Scientist: How does a nanobody grip a patch where greasy side chains lie beside exposed backbone, so that it must cover nonpolar surface without stranding polar groups? The target is a type II toxin-antitoxin system VapC family toxin from Sphingomonas sp.

The target sequence is: MSLLVVDASVVGPLVFEDERSTLTPAIEALIASQDCSTAAHWPLEVANLILMGVRRGRALVADAQQAFELLDGLGLALDTETGTRAWSASYQLASKHRLTLYDAAYLELAKRSSAGLLSLDKRLVEAALSEGVAVPVLP

The starting nanobody is: EVQLVESGGGLVQTGGSLRLSCTASGSISSFYFMGWYRQVPGTQYELVAGILNDDRILYEDSVKGRFTISRDNAKNTLYLQMNSLKPEDTGMYYCAGYTNGVLEFSWGQGTQVTVSS

In silico complex, binder last:
Amino acid sequence: MSLLVVDASVVGPLVFEDERSTLTPAIEALIASQDCSTAAHWPLEVANLILMGVRRGRALVADAQQAFELLDGLGLALDTETGTRAWSASYQLASKHRLTLYDAAYLELAKRSSAGLLSLDKRLVEAALSEGVAVPVLP
Amino acid sequence: EVQLVESGGGLVQTGGSLRLSCTASGSISSFYFMGWYRQVPGTQYELVAGILNDDRILYEDSVKGRFTISRDNAKNTLYLQMNSLKPEDTGMYYCAGYTNGVLEFSWGQGTQVTVSS
Repeated sequence: MSLLVVDASVVGPLVFEDERSTLTPAIEALIASQDCSTAAHWPLEVANLILMGVRRGRALVADAQQAFELLDGLGLALDTETGTRAWSASYQLASKHRLTLYDAAYLELAKRSSAGLLSLDKRLVEAALSEGVAVPVLP
Repeated sequence: EVQLVESGGGLVQTGGSLRLSCTASGSISSFYFMGWYRQVPGTQYELVAGILNDDRILYEDSVKGRFTISRDNAKNTLYLQMNSLKPEDTGMYYCAGYTNGVLEFSWGQGTQVTVSS
């Protein structure tokens, strides 16, 4: 059963050498142990994160192709309603919590799915707690 | 399943104070997050104040400086001290949170706070 929505912020520790930490294996283990989903724009957001990181000279753990294979292998189910919620519930959450619409869409999915939210973004975590969405604790 | 029971609500005049209590059936020290939520009729729930397991505290902007959240692990109780109450603080107040390994909030039944002019 899908119990966890995953945003884009967790990708950095998985793919960039300068973000690897003791959190990295914990993130991988948590995602592997749960049925996970994400918003439809997640692939574009993570691809842009990698693209811009490489342009700025950041070292990937491997290369972009291997990073995309790793991310594909996480098995996240893509939401089919992200777009249809953008001008209603997601917009309302973004306005209420002063989030980008892209971040609010992850929170909207978590609420609609009765799922927890895995994110490293402080503002998104605080918004999730405000909305009664559980956020896993990482070691 | 942890059960949460609120108490301490009531009717108070503007400028008055109330202290809400929330008692848990299990240990509150195992909660990742506990908080007080309120619902004004016709609106969605909003977080009033919350405390994380590392003792970081979150307050909704309109209550900062007036409300204080605290917990007493020995008494298994979460508190909300509400000072300088205003009519817009009127609502049903719920204690809620989630524990280690459970990614679903437990909610109390709520306690009514009414602030008269």

Colleague: All structures and outcomes here are computed predictions and may not reflect real binding. Numbering is sequential along each chain, with no antibody scheme.

Initially, binder F33 in CDR1, L52 in CDR2 and Y98 in CDR3 gather around target L129. Binder Y32, Y98, L103 and F105 follow the target loop from G132 to V137, while binder L47 and L58 meet the target helix at S130 and E126. Binder Y37 and Y98 hydrogen-bond to the backbone of target L129 and V135, respectively.

Scientist: Call the best binder so far the template. Rank F33N with L52Q against it: which binds more strongly?

Colleague: The template is predicted to be far stronger. Both original side chains rest on target L129, and the variant has no reliable placement. Polar amides are probably poor partners for that leucine.

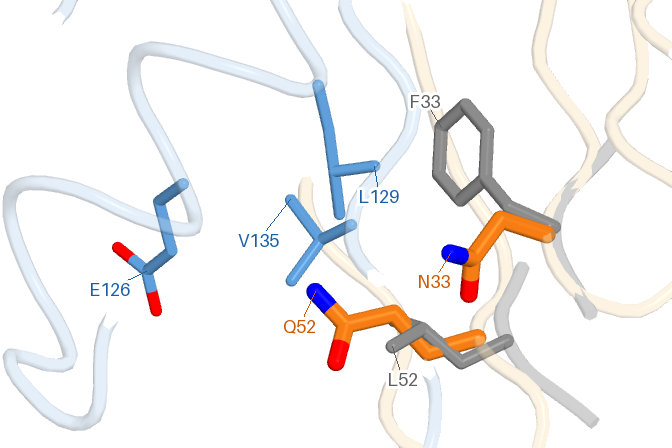
F33N and L52Q are overlaid on the earlier pose near target E126, L129 and V135, with old side chains gray, new ones orange and target residues blue. In every panel, a dashed line is a polar contact in that particular model; a bond that most other predictions lack is treated as absent in the text.

Scientist: Is Y32I with L58W harmful or helpful to the complex?

Colleague: Harmful, in the prediction. Binder Y32 normally meets target V137, and binder L58 meets target E126. One shrinks while the other grows, and with the new pose uncertain, neither can be singled out.

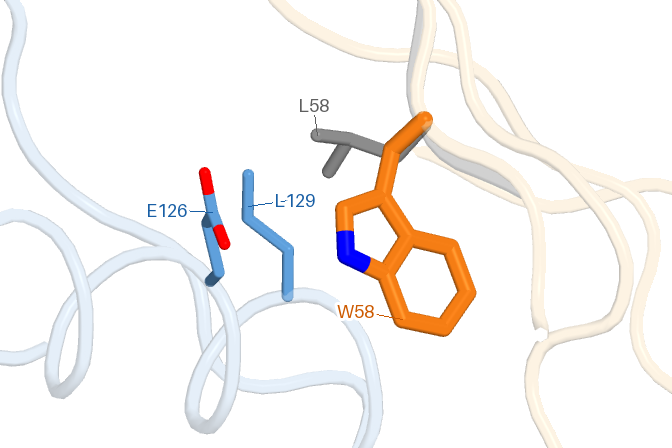
L58W is overlaid on the earlier pose beside target E126 and L129.

Scientist: Choose one label for L52S: beneficial, detrimental or neutral.

Colleague: Detrimental, with a large predicted loss and no dependable pose. Serine is likely too short and polar to replace leucine against target L129.

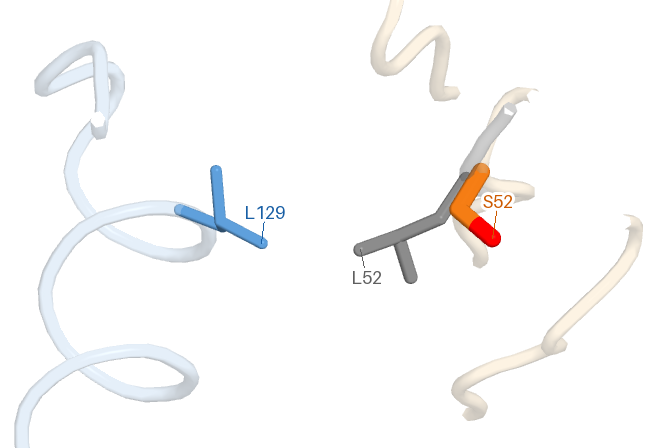
L52S is overlaid on the earlier pose beside target L129.

Scientist: Which binds more strongly, the template or a variant with Y32R, F33G and Y98F?

Colleague: The template, by a wide computed margin. The mutations remove the rings touching target V137 and L129 from positions 32 and 33, along with the hydroxyl at 98 that can bond to target V135. Any of these could explain why the variant cannot be placed reliably.

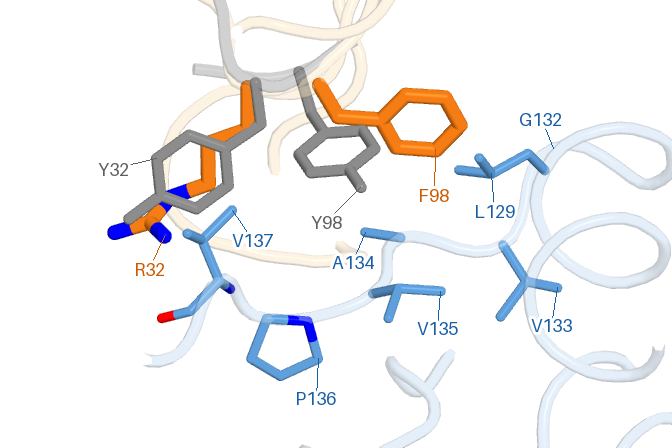
Y98F and Y32R are overlaid on the earlier pose along target L129 and G132 through V137.

Scientist: Does F33W help or harm?

Colleague: It is predicted to help, and becomes the template. Tryptophan keeps the contact with target L129, and its broader ring may cover the leucine better. Elsewhere, binder N100 gains a contact with target V137, while binder Y37 leaves target G132 and binder L52 slips mostly off target L129.

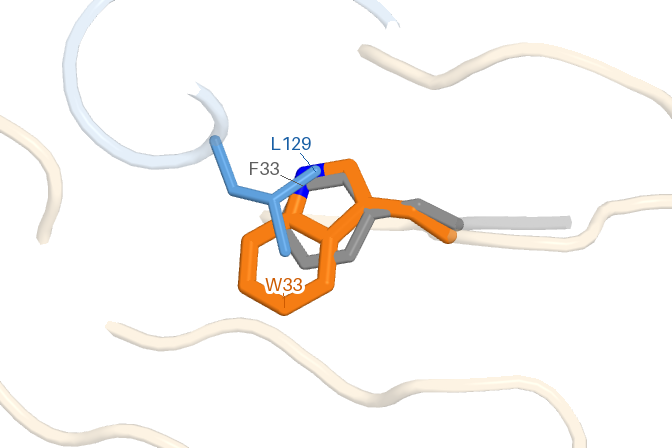
F33W is shown with target L129.

Scientist: Is L52F with L103Y beneficial, detrimental or neutral?

Colleague: Beneficial, as modelled, and both are carried forward. Binder F52 sits against target L129, which the leucine only grazes. Binder Y103 keeps the contact with target P136 and also reaches target Q34 and A134. Larger rings plausibly fill spare room, though this round cannot divide the credit.

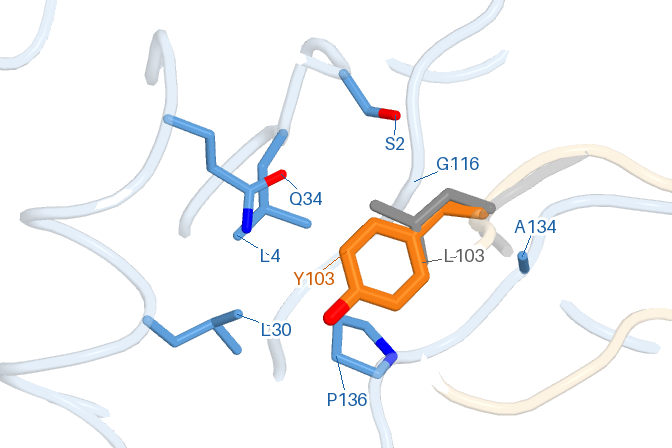
L103Y is shown among target residues including Q34, A134 and P136.

Scientist: How does F52I with Y103M rank against the template?

Colleague: The template is expected to bind far more strongly. The variant gives up the rings facing target L129 and P136 and finds no convincing pose. Both replacements are hydrophobic, which suggests that shape matters at one or both positions.

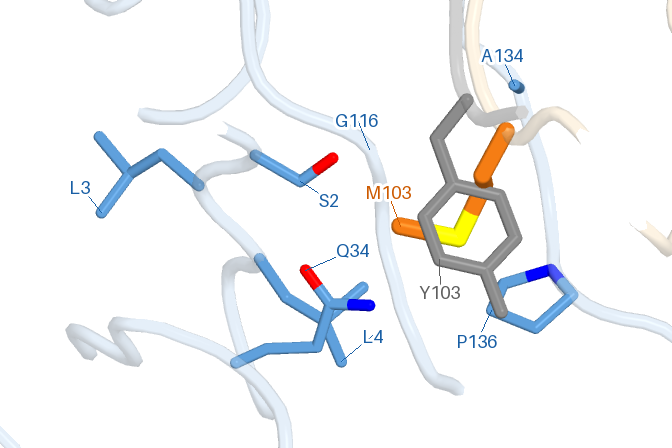
Y103M is shown near target Q34, A134 and P136.

Scientist: Are R56S, T99D and G101S together harmful or helpful?

Colleague: Helpful, with a large predicted gain, so all three join the template. None has a steady target contact before or after. However, binder N100 gains a hydrogen bond to the backbone of target V137, binder F105 reaches target L129, and binder Y103 trades target Q34 for M1. The mutations flanking N100 may reshape CDR3, but the contacts do not reveal which change matters.

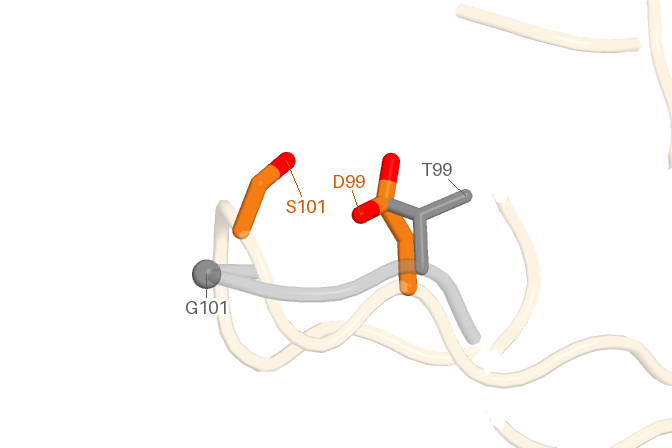
G101S and T99D are shown with the old binder overlaid on the new pose and no target residue close enough to draw.

Scientist: Which label fits Y32F with F105Y?

Colleague: Strongly detrimental, by prediction, with no trustworthy pose. A hydroxyl disappears from the ring beside target V137, and another appears on the ring lying against target L129 and G132 through A134. Either could upset the fit.

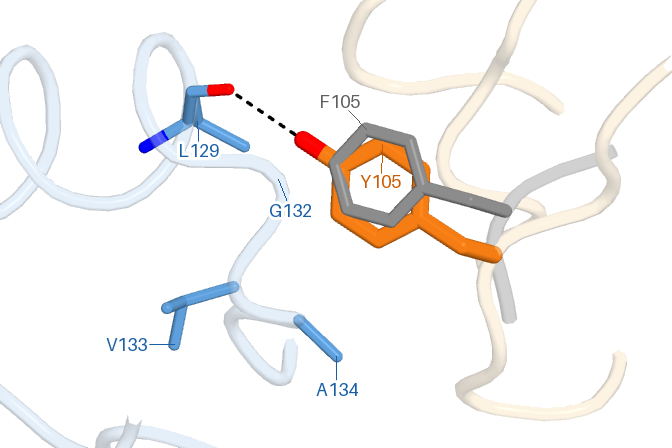
F105Y is shown with target L129, G132, V133 and A134.

Scientist: Rank Y32I alone against the template.

Colleague: Predicted binding is far stronger for the template. The variant's placement is unresolved, but a short, branched isoleucine may be unable to cover target V137 as tyrosine does.

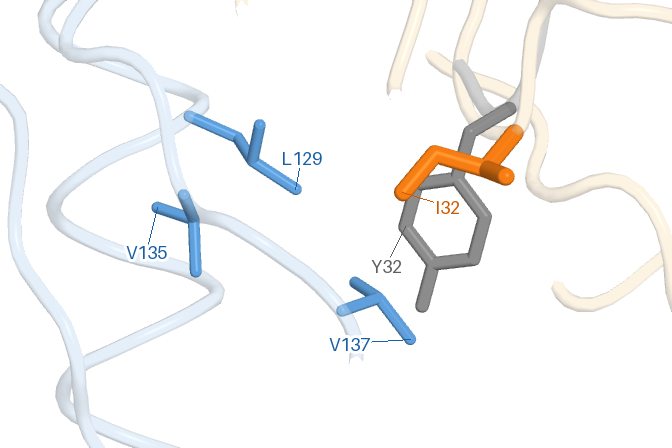
Y32I is shown with target L129, V135 and V137.

Scientist: Is combining W33F, Y98L and Y103V helpful or harmful?

Colleague: Very harmful, as computed. Binder F33 still touches target L129, but binder L98 keeps only its packing against target V135, losing the hydrogen bond and the contacts with target L129 and A134. Binder V103 holds target P136 but not M1, and binder N100 loses its bond to target V137. A new backbone hydrogen bond between binder L47 and target S130 apparently cannot compensate for the smaller side chains.

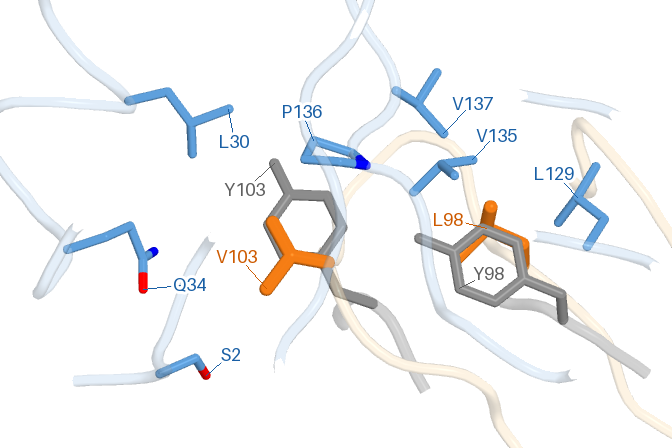
Y98L and Y103V are shown near target L129, V135, P136 and V137.

Scientist: How would you label Y98W with F105W?

Colleague: Detrimental, and the expected loss is large. Both original rings touch target L129 and A134, so enlarging them together may crowd a shared space, besides removing the tyrosine hydroxyl. Without a reliable pose, that remains an inference.

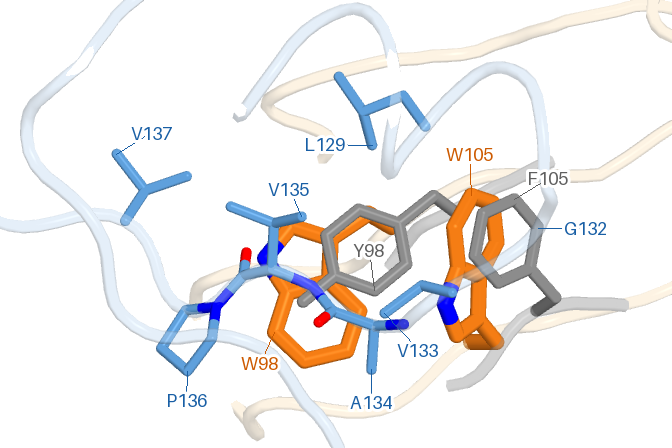
F105W and Y98W are shown along target L129 and G132 through V137.

Scientist: Which binds more strongly, Y98D or the template?

Colleague: The template, by a large predicted margin. Aspartate still touches target L129 and A134 and hydrogen-bonds to the backbone of target V135, but no longer packs against that valine. Binder Y37 also loses target S130. Placing a charge among nonpolar groups probably costs more than the hydrogen bond repays.

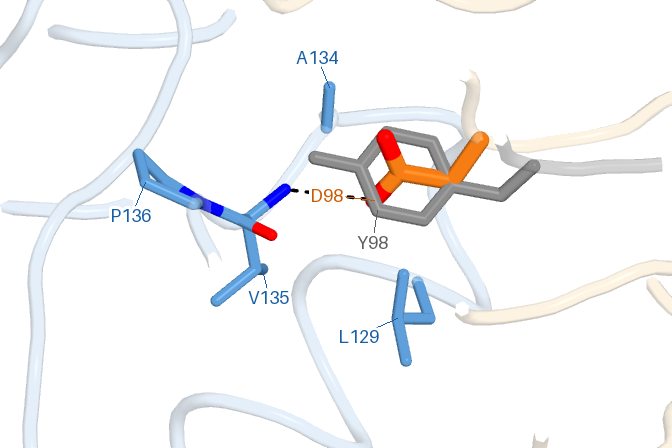
Y98D is shown with target L129, A134, V135 and P136.

Scientist: Does L58R with Y98F harm or help the complex?

Colleague: It is predicted to harm it greatly. Arginine could in principle pair with target E126, which the leucine touches, but no credible pose supports that. Phenylalanine cannot make tyrosine's hydrogen bond to target V135, a plausible cost that this round does not isolate.

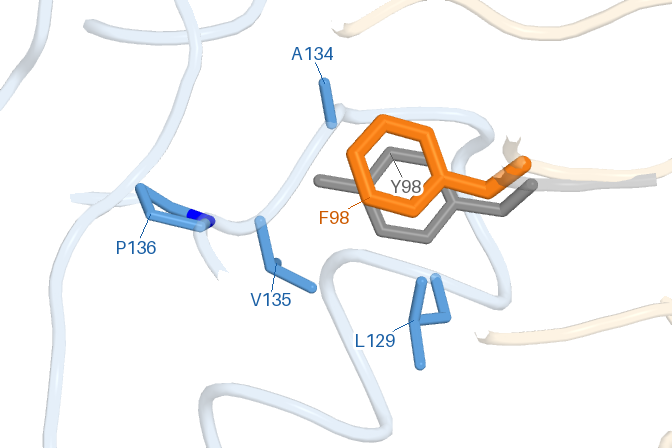
Y98F is shown with target L129, A134, V135 and P136.

Scientist: Choose a label for F105Y on its own.

Colleague: Detrimental, markedly so in the prediction. Tyrosine stays against target G132, V133 and A134 and even adds a hydrogen bond to the V133 backbone. Yet both it and binder Y98 lose target L129. Accommodating the hydroxyl seems to sacrifice more valuable packing.

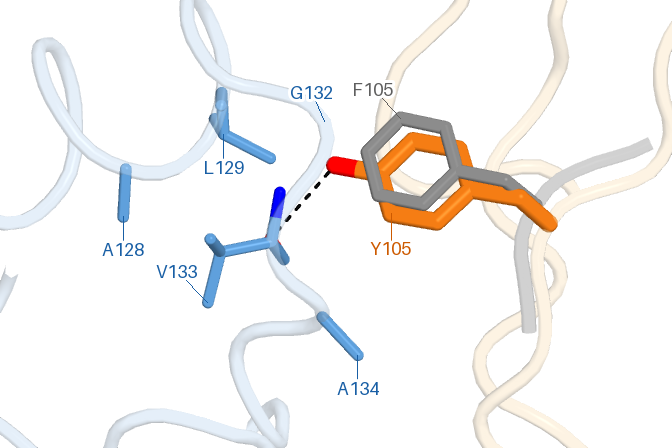
F105Y is shown with target A128, L129 and G132 through A134.

Scientist: Where does Y98N rank against the template?

Colleague: The template is expected to bind more strongly. Asparagine retains target L129, V135 and the backbone hydrogen bond, but loses target A134. Binder Y32 picks up target L129 and V135, while binder N100 loses its bond to target V137 and binder Y103 leaves target M1. The setback is smaller than with aspartate, perhaps because the amide is uncharged.

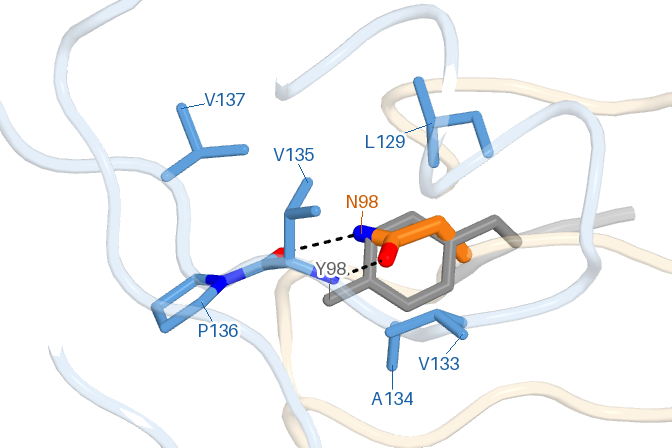
Y98N is shown with target L129 and V133 through V137.

Scientist: Is L58S with Y98G harmful or helpful?

Colleague: Harmful, with a large modelled loss. Neither new residue keeps a steady contact, so position 58 releases target E126 and position 98 releases target L129, A134 and V135. Binder Y32 now touches target V135 and bonds to its backbone, but that seems insufficient to replace the missing side chains.

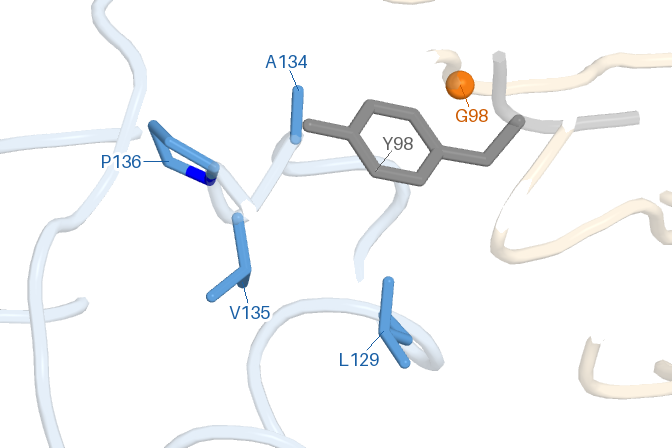
Y98G is shown with target L129, A134, V135 and P136.

Scientist: Which design comes out best overall?

Colleague: The one carrying F33W, L52F, R56S, T99D, G101S and L103Y. It is predicted to bind far better than the start, and its interface is modelled with confidence.

Its sequence is: EVQLVESGGGLVQTGGSLRLSCTASGSISSFYWMGWYRQVPGTQYELVAGIFNDDSILYEDSVKGRFTISRDNAKNTLYLQMNSLKPEDTGMYYCAGYDNSVYEFSWGQGTQVTVSS

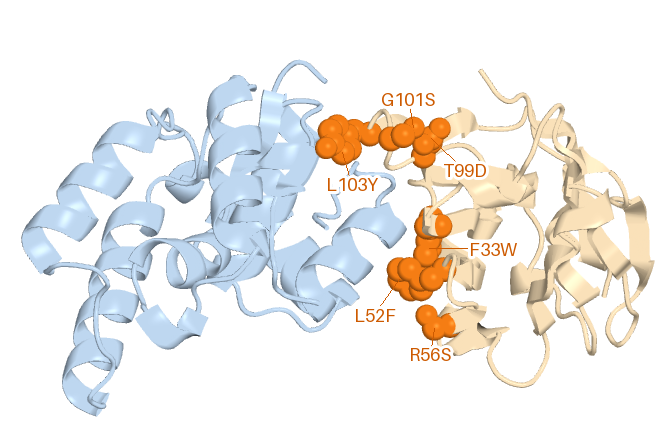
The whole final complex is shown with the target pale blue, the binder pale orange and side chains that differ from the start as orange spheres.

Scientist: So what does this target want from a binder?

Colleague: The predictions favor an aromatic enclosure around target L129, built from binder W33, F52, Y98 and F105. Along the adjoining loop, they favor binder Y32 against target V137 and binder Y103 against target P136. Binder L47 and L58 cover the target helix at S130 and E126, although their individual contributions are untested.

The favored design also satisfies the backbone of target L129, V135 and V137 with hydrogen bonds from binder Y37, Y98 and N100, respectively. Tyrosine appears to suit position 98 because it supplies broad packing and an uncharged hydrogen-bonding group at once. Binder S56, D99 and S101 are favored as a set, possibly through loop shape.

The predictions argue against small or polar replacements around target L129, a charge at binder position 98, isoleucine at 32, and enlarging 98 and 105 together. They also disfavor a hydroxyl at 105, where an extra hydrogen bond comes with lost packing on the target leucine.